The target is the universal stress protein UspA from a Clostridiales bacterium, possibly a single domain of it: MGKSHNVLICVTRQRSCERLIRVGYERSKLSGGKPYVIHVAPIGENFLGNPKEGEALDYLFDISKQVGAEMTVLRSDEVVEVLSSFSEKHGIGIMVLGEPPKSQHKSNIIERLKRKLKDVEFIVVPA

The starting design is a 64-residue helical minibinder: MSEELKRILERKLSESSRRFIEIVIVVHKKHGVPPENFYEQLHTSFGKKLSEKTLEMIVEAAKQ

A model of the two together, with the target as the first chain:
């Protein structure tokens, strides 16, 4: 079956981004697809939850380069729409995300993504 | 970045969005991100608020 093997690694916090990138990179080796790293920064929030925003973004670019992943940084409150559009444009077949904290009631983002991207495999990495 | 670009951004965007743009210019320049990739990211983030000409000015600010 000629299914897309590209892997999208969705990072939100600096603390977890190395683990997510490692999981996604290893999966891209198994699938034979290209790894992509994306960070969608909500309006008014710091990159990766880090007040030293330039250092945080620089760090993310460095670790993305280490695994040969194309790095994309976007600013938007429309996370589901942005990730869905990116996935369709780049032929994403596998999406790696971190499990959201229970204290944040954005709990349906992953379910909304699954509804929009029915042919994509989701890997949700525990906190 | 040029004074013209600074005035456009001050008129069109919030301070947090302007700070975002200043940071991504520096980081994309440092890491040598292809101009077309940077343009696409900017268009996705700001295409509703900034003209294509303004987006091109931002991309130019990240070049040598």

The site spans a target helix carrying Glu53, Leu57, Asp58 and Phe61, a strand running from Glu70 to Arg75, and a loop bearing Phe47. The binder's second helix lies against the target's helix and loop and reaches the strand, while its third helix follows that strand. Nothing here has been measured: all structures and effects on binding are a model's predictions.

Each candidate is made from the incumbent, the best design so far, and compared with it.

## Candidate 1: V24N

With V24N, in the binder's second helix, the modelled interface deteriorates. Valine and asparagine both only graze the target's Phe47, Leu57 and Val73, and binder His31 gains a contact with target Asp62. The likely cost is placing a polar amide in greasy surroundings. The starting design remains the incumbent.

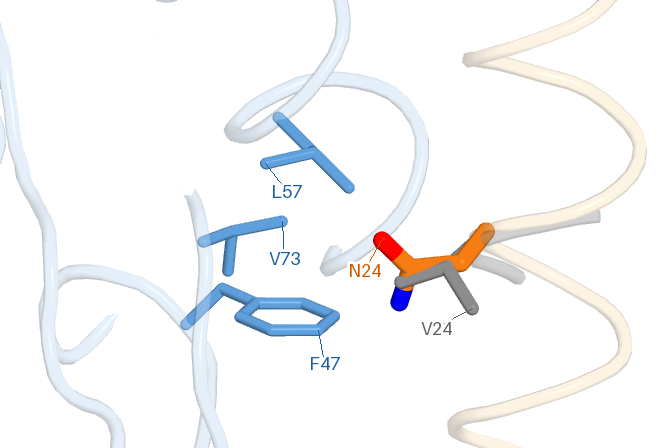
V24N beside target Phe47, Leu57 and Val73, with the old side chain gray, the new one orange and target residues blue. Dashes in these pictures mark polar contacts in a single prediction; the description keeps to bonds found in a majority of the models.

## Candidate 2: S17D/V24G/H43K

S17D/V24G/H43K leaves the modelled interface about level and is not kept. In the second helix, Asp17 turns a faint contact with target Arg75 into a salt bridge, and binder Ser16 and Phe46 also engage that arginine. Gly24 gives up valine's light contacts, while position 43, in the third helix, stays off the target. A gain at 17 may be cancelling a loss at 24.

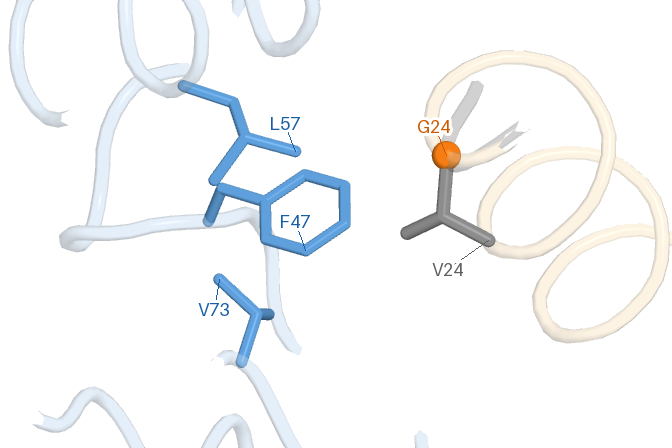
V24G with target Phe47, Leu57 and Val73.

## Candidate 3: V24A/V33M

Under V24A/V33M the modelled interface deteriorates sharply, and the incumbent stands. Ala24 brushes only target Leu57, and neighbouring binder Ile23 loses its packing against target Phe47. In the loop after the second helix, Met33 rests on target Phe61 as valine did. Thinner hydrophobic packing is a plausible cause, but the two mutations cannot be separated.

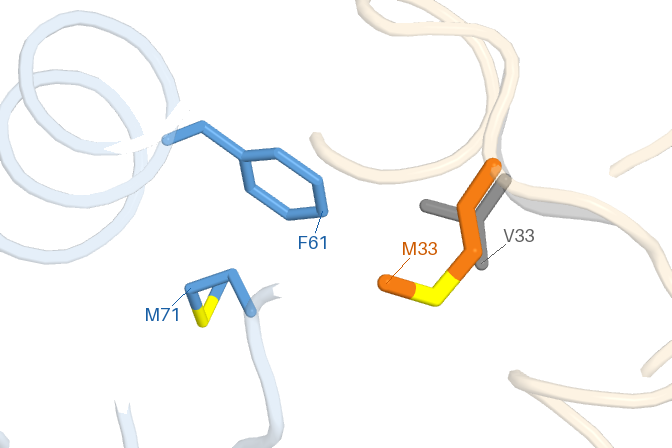
V33M with target Phe61 and Met71.

## Candidate 4: F20I

F20I makes the modelled interface deteriorate severely and is dropped. From the second helix, Phe20 lies against target Phe47, Val73, Leu74 and Arg75, linking loop and strand. With isoleucine the binder cannot be placed reliably, so there are no new contacts to read. A shorter, branched side chain probably cannot stand in for the flat ring.

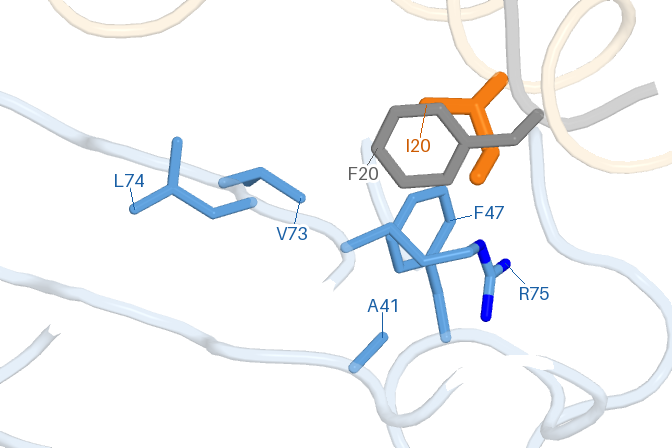
F20I among target Ala41, Phe47, Val73, Leu74 and Arg75.

## Candidate 5: V24N/N37R/H43K

For V24N/N37R/H43K the modelled interface is essentially unchanged, and the incumbent stays. In the third helix, Asn37 hardly reaches target Glu70, whereas Arg37 packs against it and forms a salt bridge. Asn24 keeps only light contacts, Lys43 makes no lasting ones, and binder Glu40 loses its bridge to target Lys89. Since V24N alone is harmful, the other mutations appear to compensate, most plausibly through the new charge pair.

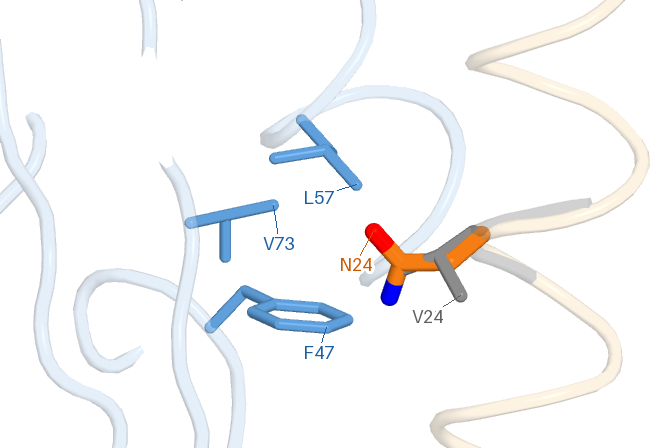
V24N near target Phe47, Leu57 and Val73.

## Candidate 6: S16Y/V33S

With S16Y/V33S the modelled interface deteriorates greatly, and neither mutation is kept. In the incumbent, Ser16 of the second helix skims target Gly44 and Arg75, and Val33 sits against target Phe61. The mutant has no dependable placement. Tyrosine may crowd the target's loop, or serine may remove useful hydrophobic contact, or both.

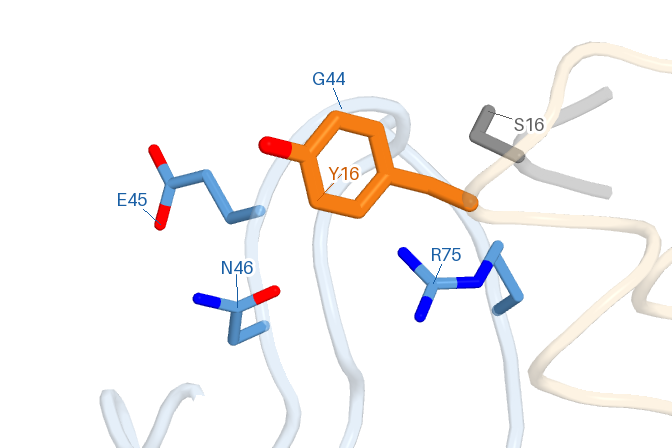
S16Y with target Gly44, Glu45, Asn46 and Arg75.

## Candidate 7: E10K/N37K/K63Q

E10K/N37K/K63Q improves the modelled interface and becomes the incumbent. Lys37 replaces asparagine's marginal contact with packing and a salt bridge to target Glu70. Positions 10 and 63, in the binder's first and fourth helices, make no lasting target contact before or after. Lys37 is thus the likeliest contributor, echoing Arg37, though it is not tested alone.

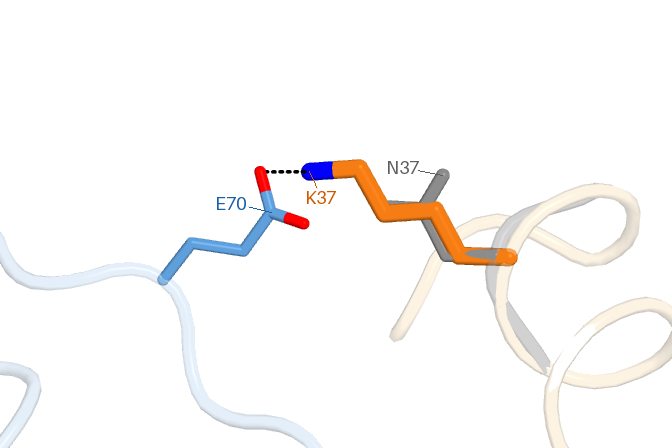
N37K beside target Glu70.

## Candidate 8: S17D/A62S

On adding S17D/A62S, the modelled interface improves, and both mutations carry forward. Where Ser17 only brushed target Arg75, Asp17 forms a salt bridge, and binder Ser16 gains a hydrogen bond to the same residue. Binder Val24 also settles against target Phe47. Position 62, in the fourth helix, stays clear of the target, so the gain probably comes from the arrangement around Arg75, also seen in candidate 2.

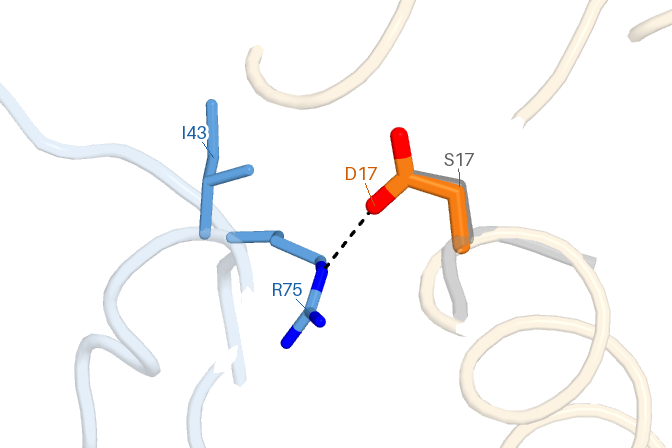
S17D with target Ile43 and Arg75.

## Candidate 9: F20H/V27A/K30R

F20H/V27A/K30R, all in the second helix, holds the modelled interface roughly steady and is not adopted. His20 keeps phenylalanine's contacts with target Phe47 and Arg75 but loses Val73. Ala27 still meets target Leu57 and Phe61, and Arg30 preserves the packing and salt bridge with target Asp58. Set against F20I, this suggests that a flat ring matters more at position 20 than hydrophobicity alone.

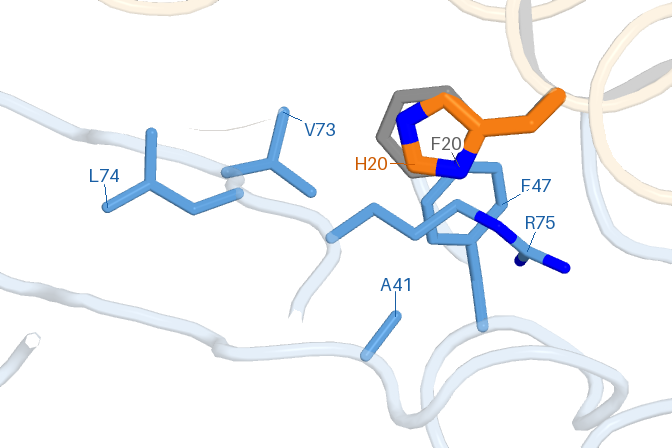
F20H among target Ala41, Phe47, Val73, Leu74 and Arg75.

## Candidate 10: S16A/Q41R

S16A/Q41R makes little difference to the modelled interface, so the incumbent remains. Ala16 cannot make serine's hydrogen bond to target Arg75. In the third helix, Arg41 keeps glutamine's packing on target Thr72 and Leu74, trades a backbone hydrogen bond at Val73 for one at Met71, and forms a salt bridge with Glu70.

Elsewhere, binder Ile23 and His31 gain contacts with target Gly54 and Asp62, respectively. Binder Val24 loosens from target Phe47, as do binder His28 and Val33 from target Phe61. Gains and losses seem to balance.

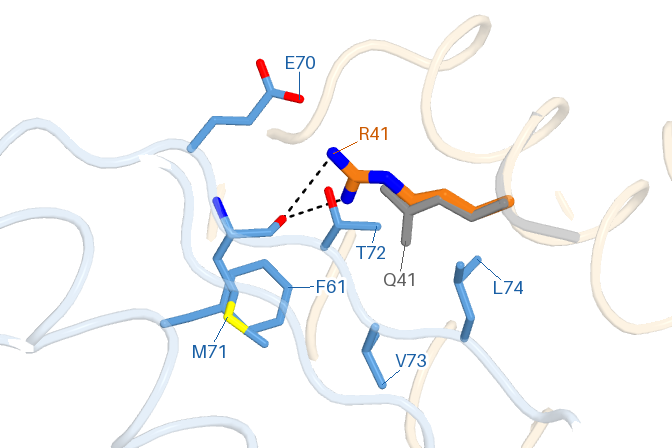
Q41R with target Phe61 and the stretch from Glu70 to Leu74.

## Candidate 11: Q41E

With Q41E alone, the modelled interface improves, giving a new incumbent. Glu41 lies against target Thr72 and Leu74 as glutamine did, but lacks the hydrogen bond to the Val73 backbone. These contacts do not explain the gain. One untested possibility is that the new negative charge helps position binder Lys37, a helical turn away.

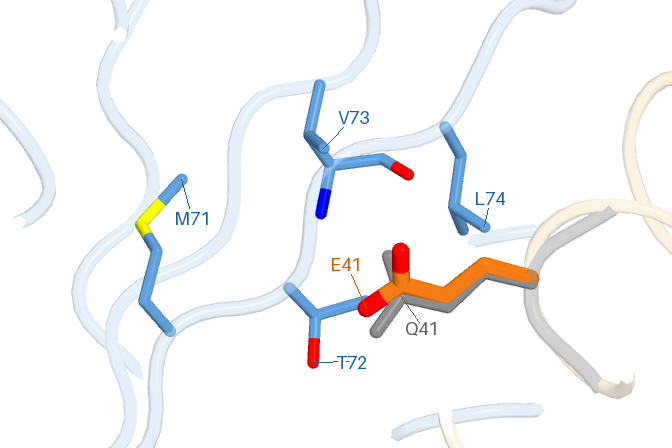
Q41E with target Met71, Thr72, Val73 and Leu74.

## Candidate 12: H31L

H31L, near the end of the second helix, makes the modelled interface deteriorate sharply and is discarded. Leucine still touches target Phe61 but cannot make histidine's hydrogen bond to Asp58. Binder Lys30 also loses its packing on target Asp58, and binder His28 and Val33 lose theirs on Phe61. The histidine's polar contact appears to hold this whole end of the helix in place.

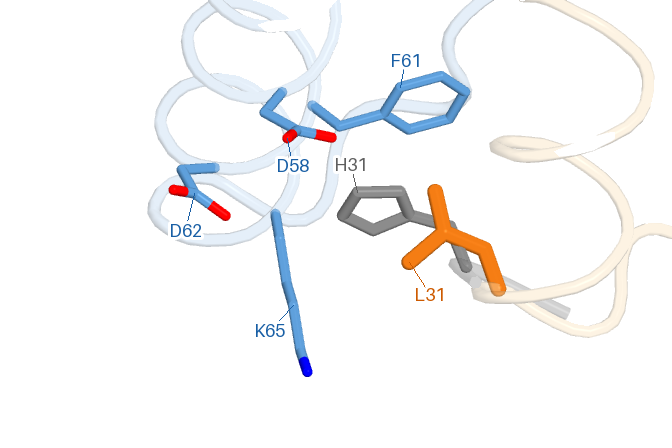
H31L with target Asp58, Phe61, Asp62 and Lys65.

## Candidate 13: D17E/K37Q/A61I

After D17E/K37Q/A61I the modelled interface deteriorates, and the incumbent holds. Glu17 keeps the charge yet loses the bridge to target Arg75. Binder Ser16 and Phe46 lose their contacts with that arginine too, and binder Val24 loosens from target Phe47.

The incumbent's Lys37 by now also hydrogen-bonds to target Thr72 and the Met71 backbone. Gln37 retains the backbone bond and the packing on Glu70, but neither the salt bridge nor the Thr72 bond. Binder position 61 stays off the target. Losing the two charge pairs is the likely cause, in unknown shares.

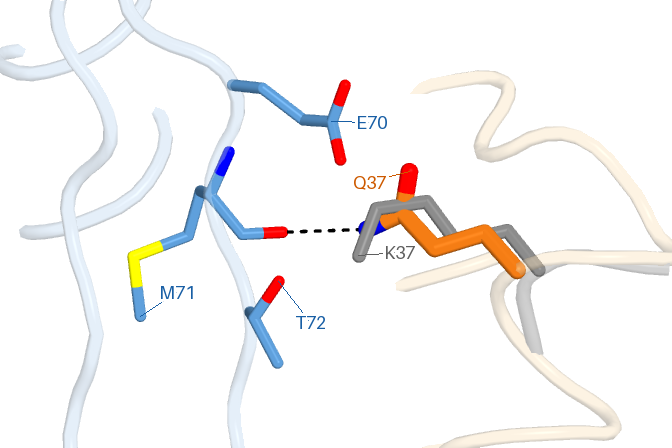
K37Q with target Glu70, Met71 and Thr72.

## Candidate 14: F20I/E41D/S45F

With F20I/E41D/S45F the modelled interface deteriorates severely, and nothing is kept. All three original residues touch the target's strand: Phe20 at Val73 and Arg75, Glu41 at Thr72 and Leu74, and Ser45, in the third helix, at Arg75. The mutant cannot be positioned with confidence. F20I does this much damage alone, so little can be learned about the other two mutations.

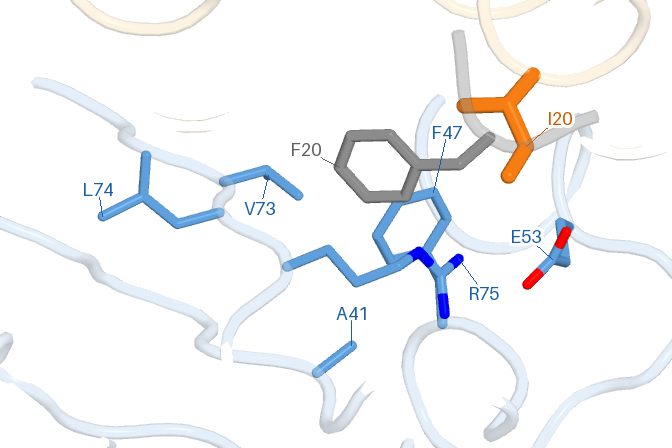
F20I with target Ala41, Phe47, Glu53, Val73, Leu74 and Arg75.

## Candidate 15: K37I/S45N

K37I/S45N causes a large deterioration of the modelled interface and is set aside. Ile37 still touches target Glu70 but forfeits lysine's salt bridge and hydrogen bonds. Asn45 keeps serine's bond to the target's Arg75 backbone, adds one to the Val73 backbone, and shifts its packing from Arg75 to Leu74.

Binder Ser16 and Asp17 both let go of target Arg75, and binder Phe20 leaves target Val73. New contacts from binder His31 and Glu41, to target Asp62 and Val73 respectively, apparently cannot offset the disruption at both ends of the strand.

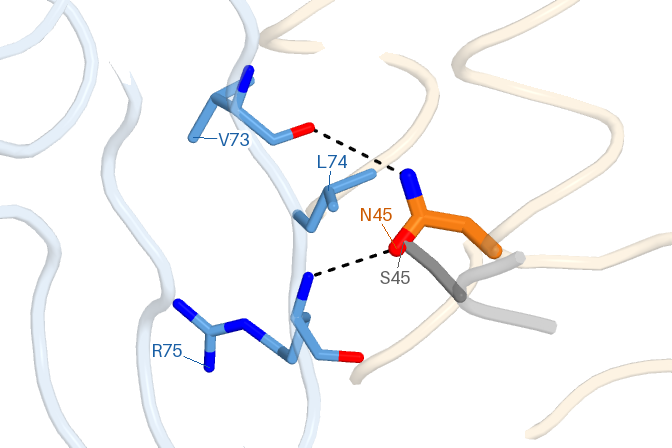
S45N with target Val73, Leu74 and Arg75.

## Candidate 16: E41F

Under E41F the modelled interface deteriorates steeply, so glutamate stays. Phe41 lies against target Val73 instead of Thr72 and Leu74. Binder Lys37 loses its hydrogen bond to the target's Met71 backbone, and binder Ser16 its bond to target Arg75. The bulky ring probably disturbs how the helix sits along the strand, whereas flexible, polar glutamine, arginine and glutamate are accommodated.

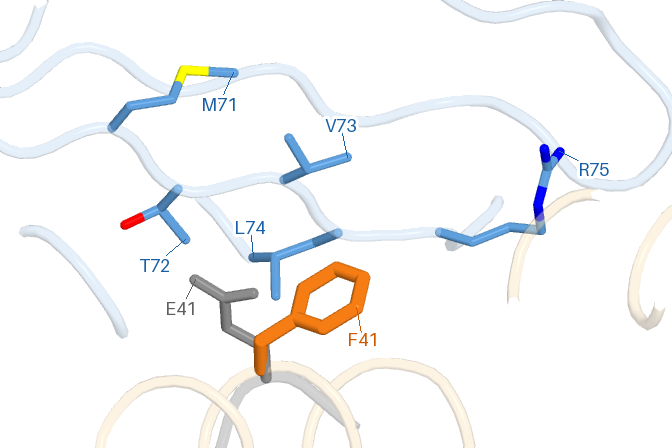
E41F with target residues Met71 to Arg75.

## Candidate 17: D17N

D17N leaves the modelled interface much as it was, and the incumbent keeps its aspartate. Asn17 exchanges the salt bridge with target Arg75 for a hydrogen bond, while binder Val24 loses its packing on target Phe47. Given that the longer Glu17 misses this arginine in candidate 13, a short polar side chain may matter more here than the charge itself.

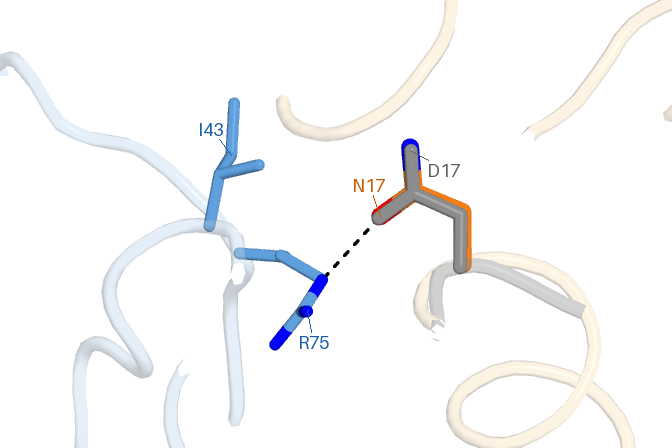
D17N with target Ile43 and Arg75.

## The resulting design

The best design overall is candidate 11: MSEELKRILKRKLSESDRRFIEIVIVVHKKHGVPPEKFYEELHTSFGKKLSEKTLEMIVEASQQ

It carries E10K/S17D/N37K/Q41E/A62S/K63Q. Its modelled interface is greatly improved over the start and is predicted with confidence.

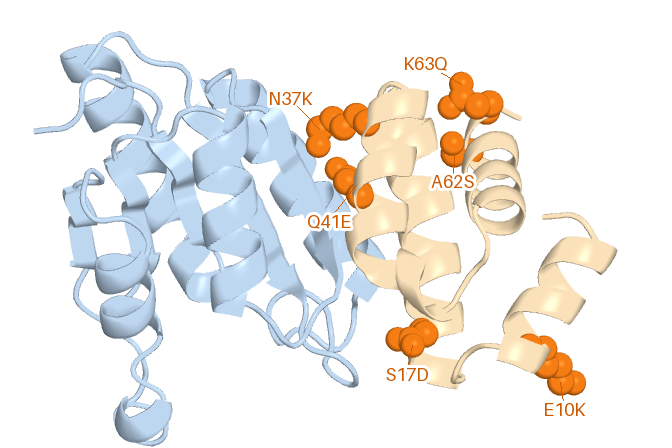
The whole final complex, with the target pale blue, the binder pale orange and side chains that differ from the start as orange spheres.

## What this target wants

The predictions favor a hydrophobic centre on the binder's second helix, where Phe20, Ile23, Val24 and Val27 cover target Phe47, Leu57 and Phe61. Position 20 suits a flat ring, and position 24 does best with valine among the residues tried. Position 27 tolerates alanine in the one combination tested. Along the target's helix, binder Arg19 pairs with Glu53, a lysine or arginine at 30 pairs with Asp58, and His31 engages both Asp58 and Phe61, with binder His28 and Val33 also against that ring.

Along the target's strand, the predictions favor a complementary partner at each end. Glu70 takes a long, positively charged side chain at binder position 37. Arg75 takes aspartate or asparagine at 17, supported by the binder's small Ser16 and Ser45 and by Phe46. Between these ends, position 41 suits a long, flexible polar residue, with glutamate the best tried.

The clearest things to avoid, each predicted to be harmful alone, are isoleucine at 20, asparagine at 24, leucine at 31 and phenylalanine at 41. Enlarging the serines at 16 or 45, replacing Val33, lengthening Asp17 and removing the charge at 37 also look unfavorable, though that evidence comes only from combined mutations.